An antibody Fv against the heme-degrading monooxygenase HmoA

The starting design is an antibody Fv that sits across helices, a loop and a strand of HmoA, a heme-degrading monooxygenase from Actinomycetes. Every structure and outcome here comes from computation, with nothing measured in an assay.

Starting design: VH: QVQLVQSGAEVKKPGASVKVSCKASGYIFTLGYLHWVRQAPGQGLEWMGYILPINGGTNYHQNFKDRVTMTRDTSISTAYMELSRLRSDDTAVYYCARSNPRLGWGLSLDPWGQGTTVTVSS VL: DIVMSQSPSSLSASVGDRVTITCKSSQSLSQSKSLVIKPAWYQQKPGKSPKLLIYWASYLQSGVPDRFSGSGSGTDFTLTISSLQPEDFATYYCQQDYKGITFGQGTKLEIK

Target: MILEVALIDIRPGEEEAFAAAYRKAHPIVRGTPGFRSIRMTRGVESPSRFVLLVEWDSVEAHLENFRASERFNEWRGLIGQYFAGPPLVEHFTDVPTDA

Structure prediction before any mutation:
Amino acid sequence: MILEVALIDIRPGEEEAFAAAYRKAHPIVRGTPGFRSIRMTRGVESPSRFVLLVEWDSVEAHLENFRASERFNEWRGLIGQYFAGPPLVEHFTDVPTDA
Amino acid sequence: QVQLVQSGAEVKKPGASVKVSCKASGYIFTLGYLHWVRQAPGQGLEWMGYILPINGGTNYHQNFKDRVTMTRDTSISTAYMELSRLRSDDTAVYYCARSNPRLGWGLSLDPWGQGTTVTVSS
Amino acid sequence: DIVMSQSPSSLSASVGDRVTITCKSSQSLSQSKSLVIKPAWYQQKPGKSPKLLIYWASYLQSGVPDRFSGSGSGTDFTLTISSLQPEDFATYYCQQDYKGITFGQGTKLEIK
């Protein structure tokens, strides 16, 4: 299991429109082979900053099944207009908490 | 620092094949896209395709699809581009270049390899 | 294929000049998807590899002087050099990445 973390800055004043667009667009991500979960969060200190959290079976599921697909073009076509800049995207694994 | 280091110049006859290597360092090889771009003498840049090193998946430009093969060896962080049935108009400098999915949703190319000159002459 | 048309194809200028190079995409998207075309700009000196200057239409790559800037939207994009320096004489390429990668044909910037 891999966690994709995307830091997304939204143009000030467009946050609600972005949130509405995301609600319409997130099923595109959910339909992707290897998808597990999706969660969009909004900054408390920085209300124009959002963090997208997507769980994937693997980095390959994200990069090949979604990022390299027409699903990604559909997704970025619906929500990308609101971005103040390019999203910063990284992958993470869990740090174990028990033996 | 991220570096792409390519194999040396090649001189080939028409009908032969050439295989150019591109060794990556300074980043996790499986977390990027590796592109090949060529430039004929005095001409502009021509994108040939990319390979996704994590699984070897490729996306070739239609003009090269029947003659190009892109591969990689993840154990030595090296990508390869092989062009077959060479013609004189395949004479060019061949570059590898990385696109980093970490930097947004675009496929901007940074860094580039130093280039490999391939000369096709009889 | 999306064609990227650069103009001018060549340009003569003096040190200190303000220079603008334009790049126009051949296909606007069938709807407002033109906002997802965020071109990159490259500088290439003779015998050297291209160097990334601008990504995502307007973001300056690390280590690139701030006299370089990118702008534009829809199908029309520009690269601007606010005060030309001797090291800026080179060929410049724009690049799109929406459906595959295509480059503009290049703009050669020469010393006047």

Numbering runs sequentially along each chain. Binder residues are marked HC (heavy chain) or LC (light chain), and unmarked residues are the target's.

CDR-H1 and CDR-H2 rest on the helix bearing Val59, Glu60, Leu63 and Glu64. In CDR-H3, HC Arg102 pairs backbones with Val89 and forms a salt bridge with Glu90, while HC Trp105 lies among Phe72, Trp75, Arg76, Ile79, Phe83 and Pro87. LC Trp56 and LC Tyr59 cover the loop from Phe83 to Pro86, and CDR-L1 and CDR-L3 meet the helix bearing Asn73, Arg76 and Gln81. This design is the first running best.

1. The first trial changes HC Leu31, which leans on Val59 from CDR-H1, to Ile. Computed binding goes down, so the leucine stays. Isoleucine finds no consistent contact with the target, perhaps because branching nearer the backbone leaves it poorly shaped to reach Val59.

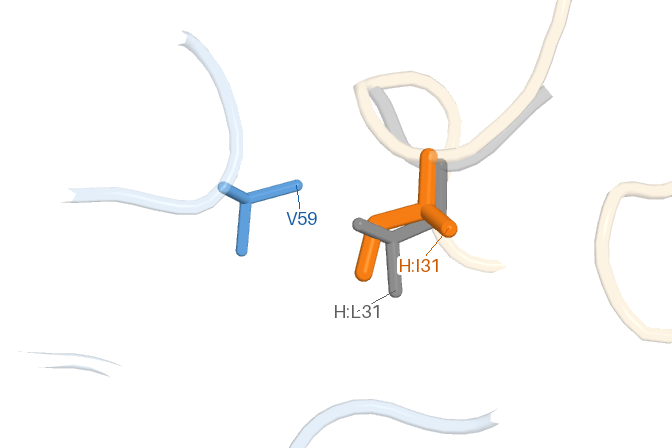
HC Leu31 to Ile beside Val59, with the old side chain gray, the new one orange and the target blue. The close-ups each come from a single predicted structure, whose polar contacts are dashed; some don't hold up in repeat predictions, and the text doesn't count them.

2. Three substitutions come together: HC Leu31 to Tyr, HC Pro101 to Glu and LC Tyr98 to Phe. The leucine touches Val59, the proline Leu63, and the tyrosine Asn73 and Arg76. Predicted binding is about the same, and none is kept. The pose shifts: HC Tyr31 grazes Val89 and Glu90, HC Glu101 meets Leu63 and Val89, and LC Phe98 keeps Asn73 while its backbone hydrogen bond moves from Arg76 to Arg67. Gains and losses may cancel.

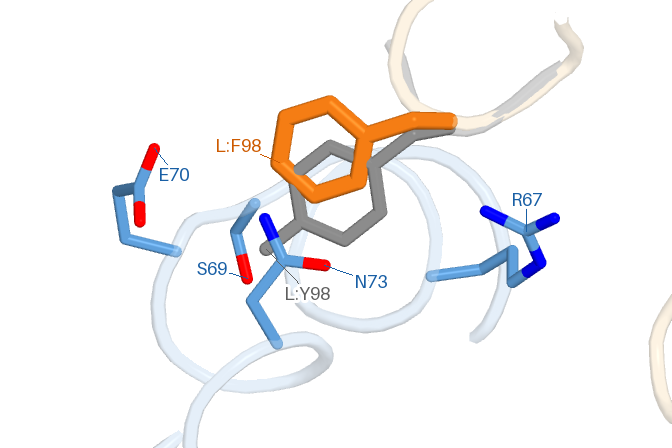
LC Tyr98 to Phe near Arg67 and Asn73, with the old binder laid onto the new pose.

3. HC Tyr33, which hydrogen bonds to the backbone of Leu63, goes to Ala. The variant is predicted to bind much more weakly and is dropped. It cannot be placed reliably on the target, so there are no new contacts to read. The ring and its hydroxyl probably help seat the heavy chain on this helix.

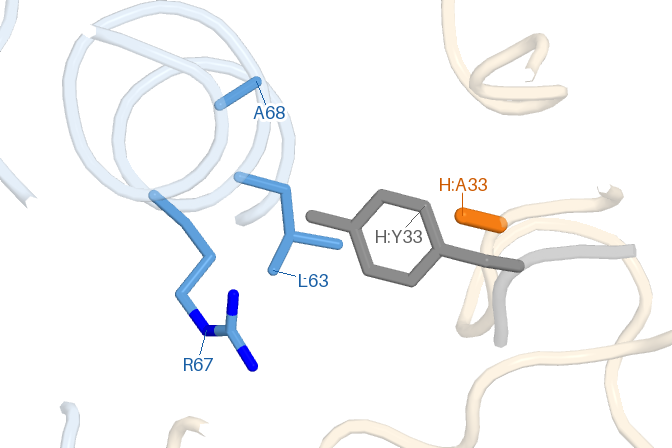
HC Tyr33 to Ala, shown with Leu63, Arg67 and Ala68.

4. In CDR-H3, HC Gly104 shares a backbone hydrogen bond with Pro87 and is changed to Leu. Computed binding goes up sharply, making this the running best. The Pro87 bond goes, but leucine lies against Leu63 and Val89, and its backbone bonds to Arg67, which also gains a salt bridge with LC Asp97. A nonpolar side chain spanning helix and strand likely buries surface that glycine leaves open, outweighing a few contacts lost elsewhere.

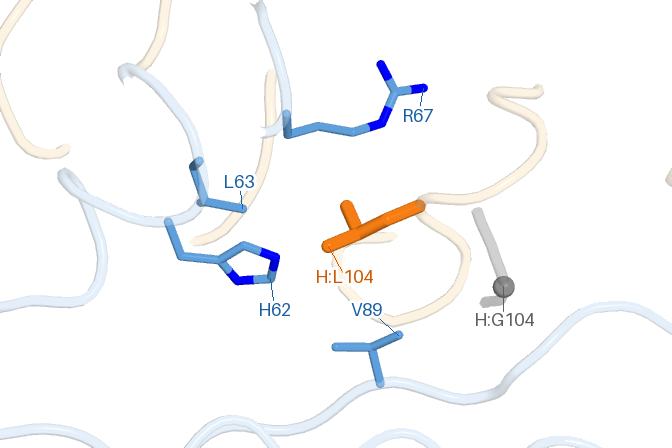
HC Gly104 to Leu among Leu63, Arg67 and Val89, with the old binder laid onto the new pose.

5. HC Leu52 in CDR-H2, resting on Leu63 and Glu64, goes to Asn. This is a far poorer predicted binder, and leucine is retained. Asparagine only brushes Glu60 and Glu64. The two side chains are similar in size, which suggests that this spot needs nonpolar surface against the helix.

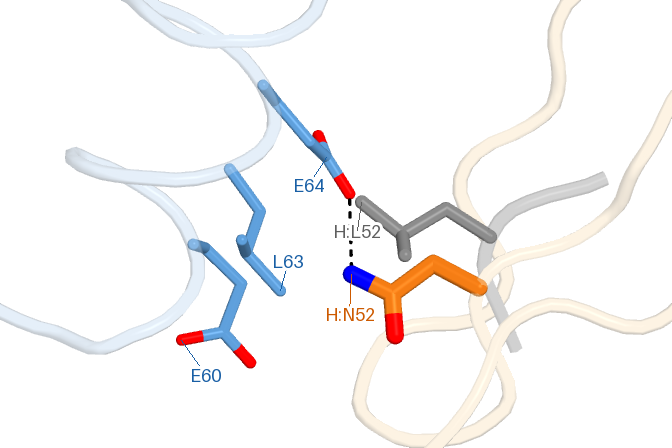
HC Leu52 to Asn beside Glu60, Leu63 and Glu64.

6. HC Gly106, which just grazes Arg76, goes to Tyr. The substitution is predicted to boost binding and joins the running best. The ring settles against Arg76, Phe83 and Pro87, while neighboring HC Trp105 gives up its packing against Arg76 and reaches Ala6 and Ile8. Tyrosine seems both to add its own surface and to steer the tryptophan deeper into a hydrophobic pocket.

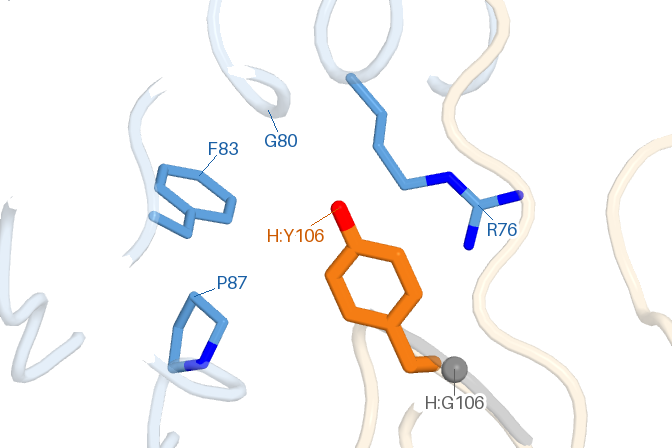
HC Gly106 to Tyr with Arg76, Phe83 and Pro87.

7. This trial combines HC Leu52 to Ile, HC Trp105 to Phe and HC Tyr106 to Glu. The leucine touches Leu63 and Glu64, the tryptophan fills the pocket, and the tyrosine covers Arg76, Phe83 and Pro87. Computed binding falls steeply, and the running best stands. HC Ile52 holds only Glu64, HC Phe105 loses Ala6, Ile8, Leu52 and Ile79 of the target, and HC Glu106 hardly reaches Arg67 and Arg76. Reduced nonpolar burial is a plausible cause, though no single substitution can be blamed.

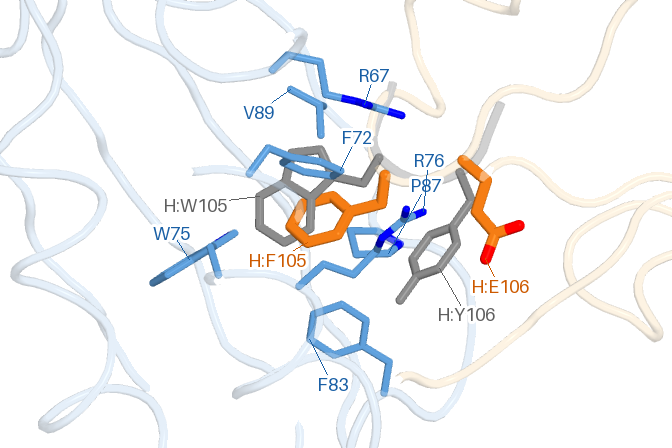
HC Trp105 to Phe and HC Tyr106 to Glu among Phe72, Trp75, Arg76, Phe83 and Pro87.

8. Next come HC Arg102 to Lys, HC Trp105 to Phe and LC Val36 to Ser. The arginine engages Val89 and Glu90, the tryptophan the pocket, and the valine Gly80. The set is predicted to be harmless but no help, and is not kept. Lysine preserves both the backbone pairing and the salt bridge, and serine only skims Arg76. Phenylalanine still meets Phe72, Phe83, Pro87 and Val89, which may suffice while HC Tyr106 is beside it.

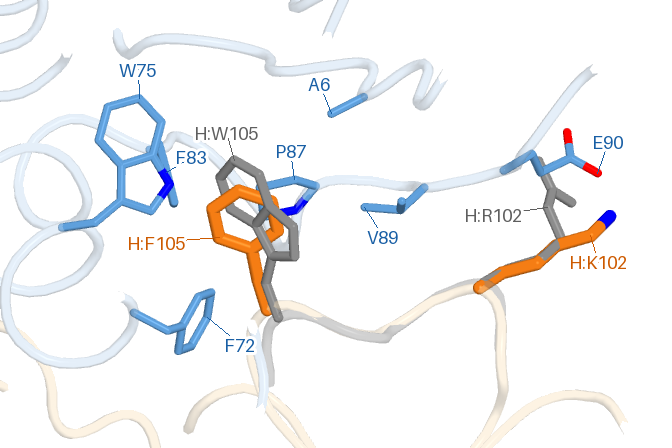
HC Trp105 to Phe and HC Arg102 to Lys with Phe72, Phe83, Pro87, Val89 and Glu90.

9. HC Trp105 to Phe, in the pocket, now comes with HC Leu107 to Trp and LC Lys33 to Pro. The leucine touches Arg67, and the lysine has no lasting contact. Computed binding holds level, leaving the running best unchanged. Phenylalanine sits as in the previous trial, HC Trp107 keeps Arg67, and LC Pro33 stays off the target. Elsewhere LC Lys99 gains a salt bridge with Glu70. Again a smaller aromatic appears adequate next to the tyrosine.

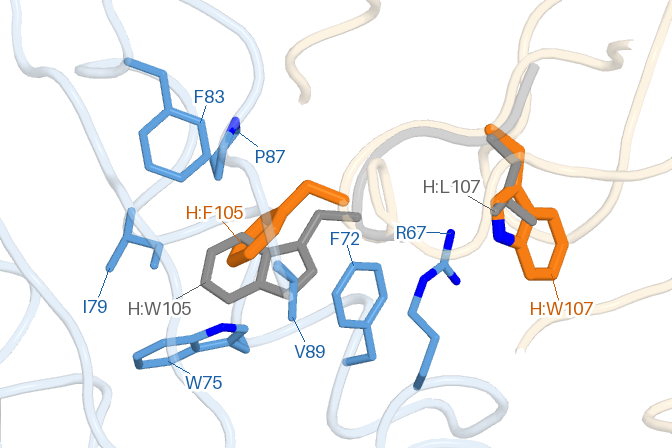
HC Trp105 to Phe and HC Leu107 to Trp with Arg67, Phe72, Phe83, Pro87 and Val89.

10. HC Gly32 to Ala, HC Leu52 to Ile and HC Asn55 to Ser are tried together. The glycine grazes Leu63, the leucine rests on Leu63 and Glu64, and the asparagine touches Glu60 and hydrogen bonds to Glu64. The variant is predicted to bind more tightly, and all three carry forward. Isoleucine and serine keep their predecessors' contacts, and alanine makes no steady one. The salt bridge from LC Lys99 to Glu70 appears, but it also did in trial 9 without a net gain, so the contacts do not readily explain this result.

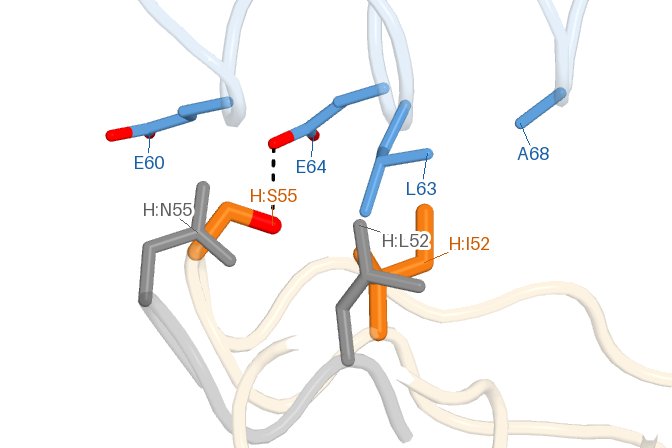
HC Leu52 to Ile and HC Asn55 to Ser beside Glu60, Leu63 and Glu64.

11. HC Tyr106, lying against Arg76, Phe83 and Pro87, goes to Asp. This is predicted to diminish binding, so tyrosine stays. Aspartate makes only glancing contact with Arg76, and HC Trp105 retreats from Ala6 and Ile8 back to Arg76, reversing its move in trial 6. A negative charge near the arginine apparently cannot replace the ring's bulk.

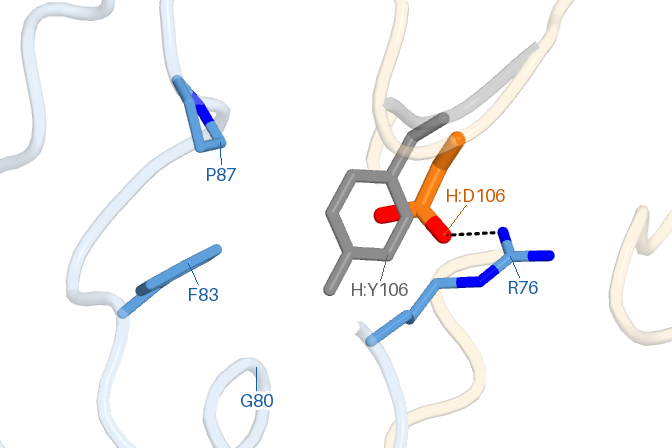
HC Tyr106 to Asp with Arg76, Phe83 and Pro87.

12. HC Ser55, which touches Glu60 and hydrogen bonds to Glu64, goes back to Asn. Predicted binding is essentially unchanged, and serine remains. Asparagine makes the same contacts, so either small hydrogen bond donor seems to serve. The gain in trial 10 therefore probably comes from HC Ala32, HC Ile52 or both.

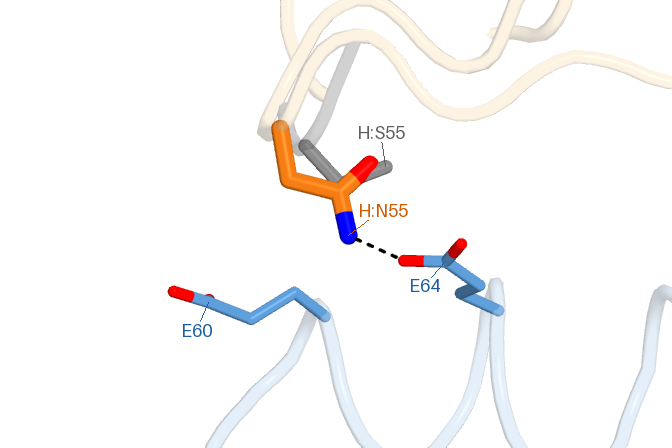
HC Ser55 to Asn beside Glu60 and Glu64.

13. This trial joins HC Ser55 to Glu, HC Tyr106 to Asp and LC Tyr59 to Arg. The serine meets Glu60 and Glu64, HC Tyr106 covers Arg76, Phe83 and Pro87, and LC Tyr59 lies over Gly85 and Pro86. The result is a poorer predicted binder and is set aside. HC Glu55 makes a backbone hydrogen bond with Glu64 but brings like charge close to Glu60, HC Asp106 merely skims Pro86, and LC Arg59 bonds to the backbone of Ala84. The aspartate alone lowers computed binding, so any added cost from repulsion is uncertain.

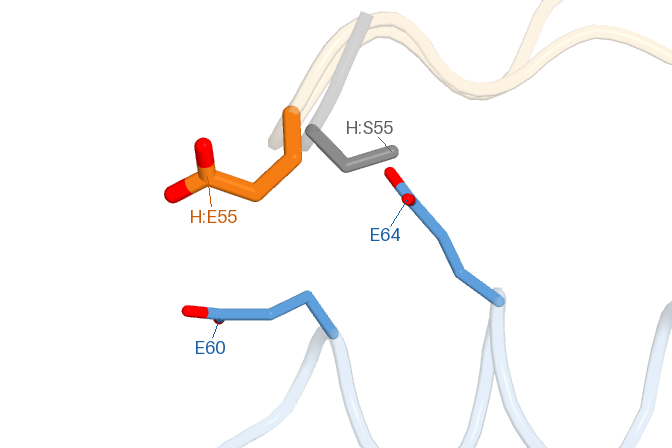
HC Ser55 to Glu beside Glu60 and Glu64.

14. LC Tyr59 to Arg is now tried alone, replacing the ring over Gly85 and Pro86. It is predicted to be neutral, and the running best keeps tyrosine. Arginine holds on to Pro86 and hydrogen bonds to the backbone of Ala84, apparently an even trade. That points to the heavy chain substitutions as the source of the loss in trial 13.

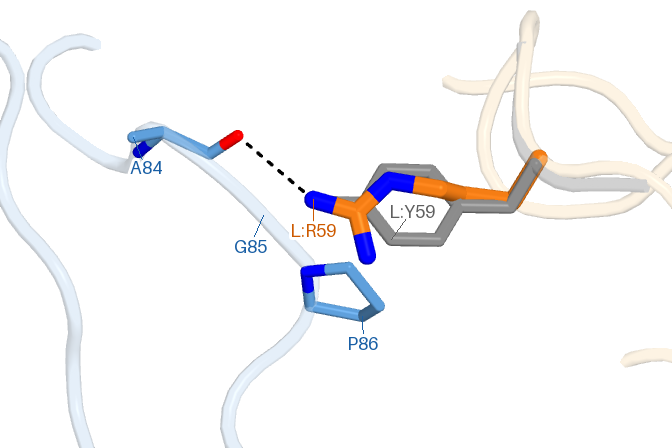
LC Tyr59 to Arg over Ala84, Gly85 and Pro86.

15. Three neighbors change: HC Leu104 to Gln, HC Trp105 to Phe and HC Tyr106 to His. The leucine touches Leu63, Arg67 and Val89, the tryptophan fills the pocket, and the tyrosine meets Arg76, Phe83 and Pro87. Computed binding goes down, and none is adopted. Glutamine keeps only the backbone bond to Arg67, phenylalanine falls short of Ala6 and Ile8, and histidine hydrogen bonds to Arg76 but leaves Phe83 and Pro87. Since phenylalanine is tolerated in trials 8 and 9, its more polar neighbors are the likelier cause.

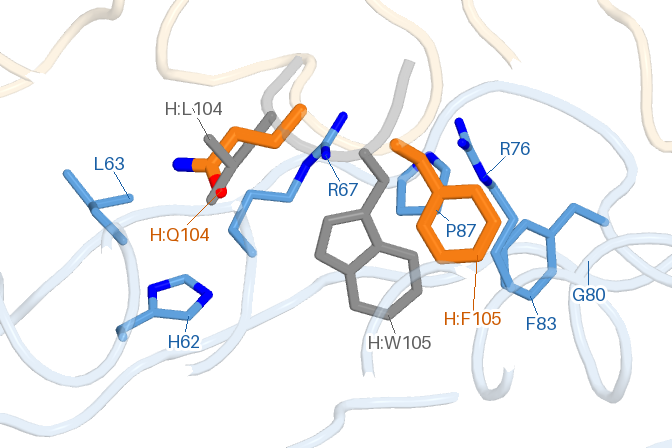
HC Trp105 to Phe and HC Leu104 to Gln with Leu63, Arg67, Arg76, Phe83 and Pro87.

16. Here the substitutions are HC Ile52 to Tyr, HC Leu104 to Asn and LC Asp97 to Glu. The isoleucine rests on Leu63 and Glu64, the leucine on Leu63, Arg67 and Val89, and the aspartate forms salt bridges with Arg67 and Arg76. The combination is predicted to be very harmful and is discarded. HC Tyr52 moves to Ala68, HC Asn104 retains only the backbone bond to Arg67, and LC Glu97 pairs with Arg76 alone. HC Tyr33 also loses its bond to Leu63. The loosened hold around Leu63 probably matters, though the three effects cannot be separated.

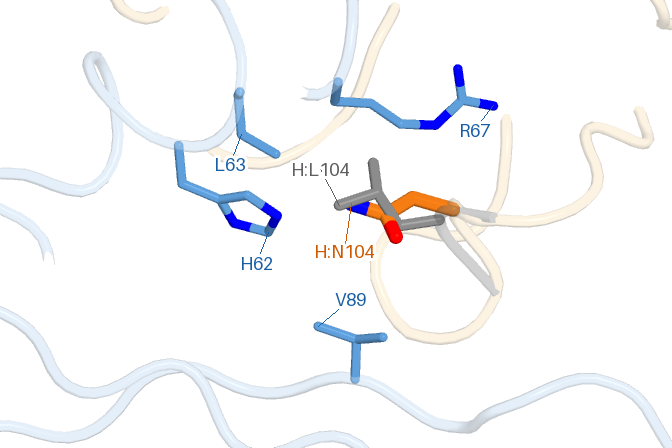
HC Leu104 to Asn among His62, Leu63, Arg67 and Val89.

17. LC Ser34 in CDR-L1, in faint contact with Gly77 and Gln81, goes to Gln. Computed binding stays about where it is, and serine is retained. The longer side chain does settle against Gln81, but this polar contact seems to add little.

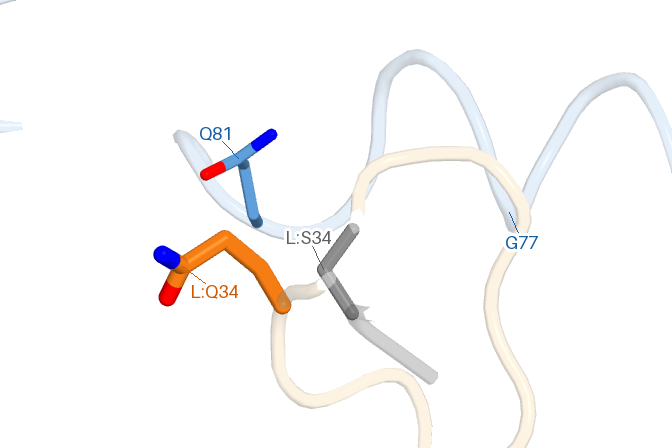
LC Ser34 to Gln beside Gly77 and Gln81.

The best design overall is the one from trial 10, which carries HC Gly32 to Ala, HC Leu52 to Ile, HC Asn55 to Ser, HC Gly104 to Leu and HC Gly106 to Tyr. It is a far better predicted binder than the start, and its interface is modelled with confidence.

Final design: VH: QVQLVQSGAEVKKPGASVKVSCKASGYIFTLAYLHWVRQAPGQGLEWMGYIIPISGGTNYHQNFKDRVTMTRDTSISTAYMELSRLRSDDTAVYYCARSNPRLLWYLSLDPWGQGTTVTVSS VL: DIVMSQSPSSLSASVGDRVTITCKSSQSLSQSKSLVIKPAWYQQKPGKSPKLLIYWASYLQSGVPDRFSGSGSGTDFTLTISSLQPEDFATYYCQQDYKGITFGQGTKLEIK

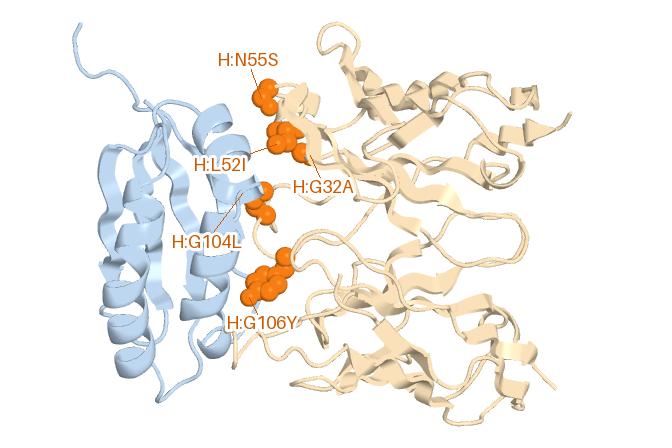
The whole final complex, with the target pale blue, the binder pale orange and side chains that differ from the start as orange spheres.

Above all, the predictions favor a run of bulky, largely nonpolar side chains in CDR-H3: leucine at HC 104 between Leu63 and Val89, an aromatic at HC 105 in the pocket, and tyrosine at HC 106 against Arg76, Phe83 and Pro87. Tryptophan reaches deepest at HC 105, though phenylalanine appears acceptable when both neighbors are intact. On the Leu63 helix they favor tyrosine at HC 33, leucine or isoleucine at HC 52, and leucine over isoleucine at HC 31.

Around this core, the favored design matches the target's charges, with LC Asp97 between Arg67 and Arg76, LC Lys99 at Glu70, and a positive side chain at HC 102 facing Glu90. Serine or asparagine suits HC 55, LC Trp56 covers the loop from Phe83 to Pro86, and LC 34 and LC 59 each allow some variation. The predictions argue against alanine at HC 33, asparagine at HC 52, glycine at HC 104 or HC 106, and an acid at HC 106 despite the nearby arginine. Amides at HC 104, tyrosine at HC 52 and glutamate at HC 55 or LC 97 are also suspect, though each is seen only alongside other substitutions.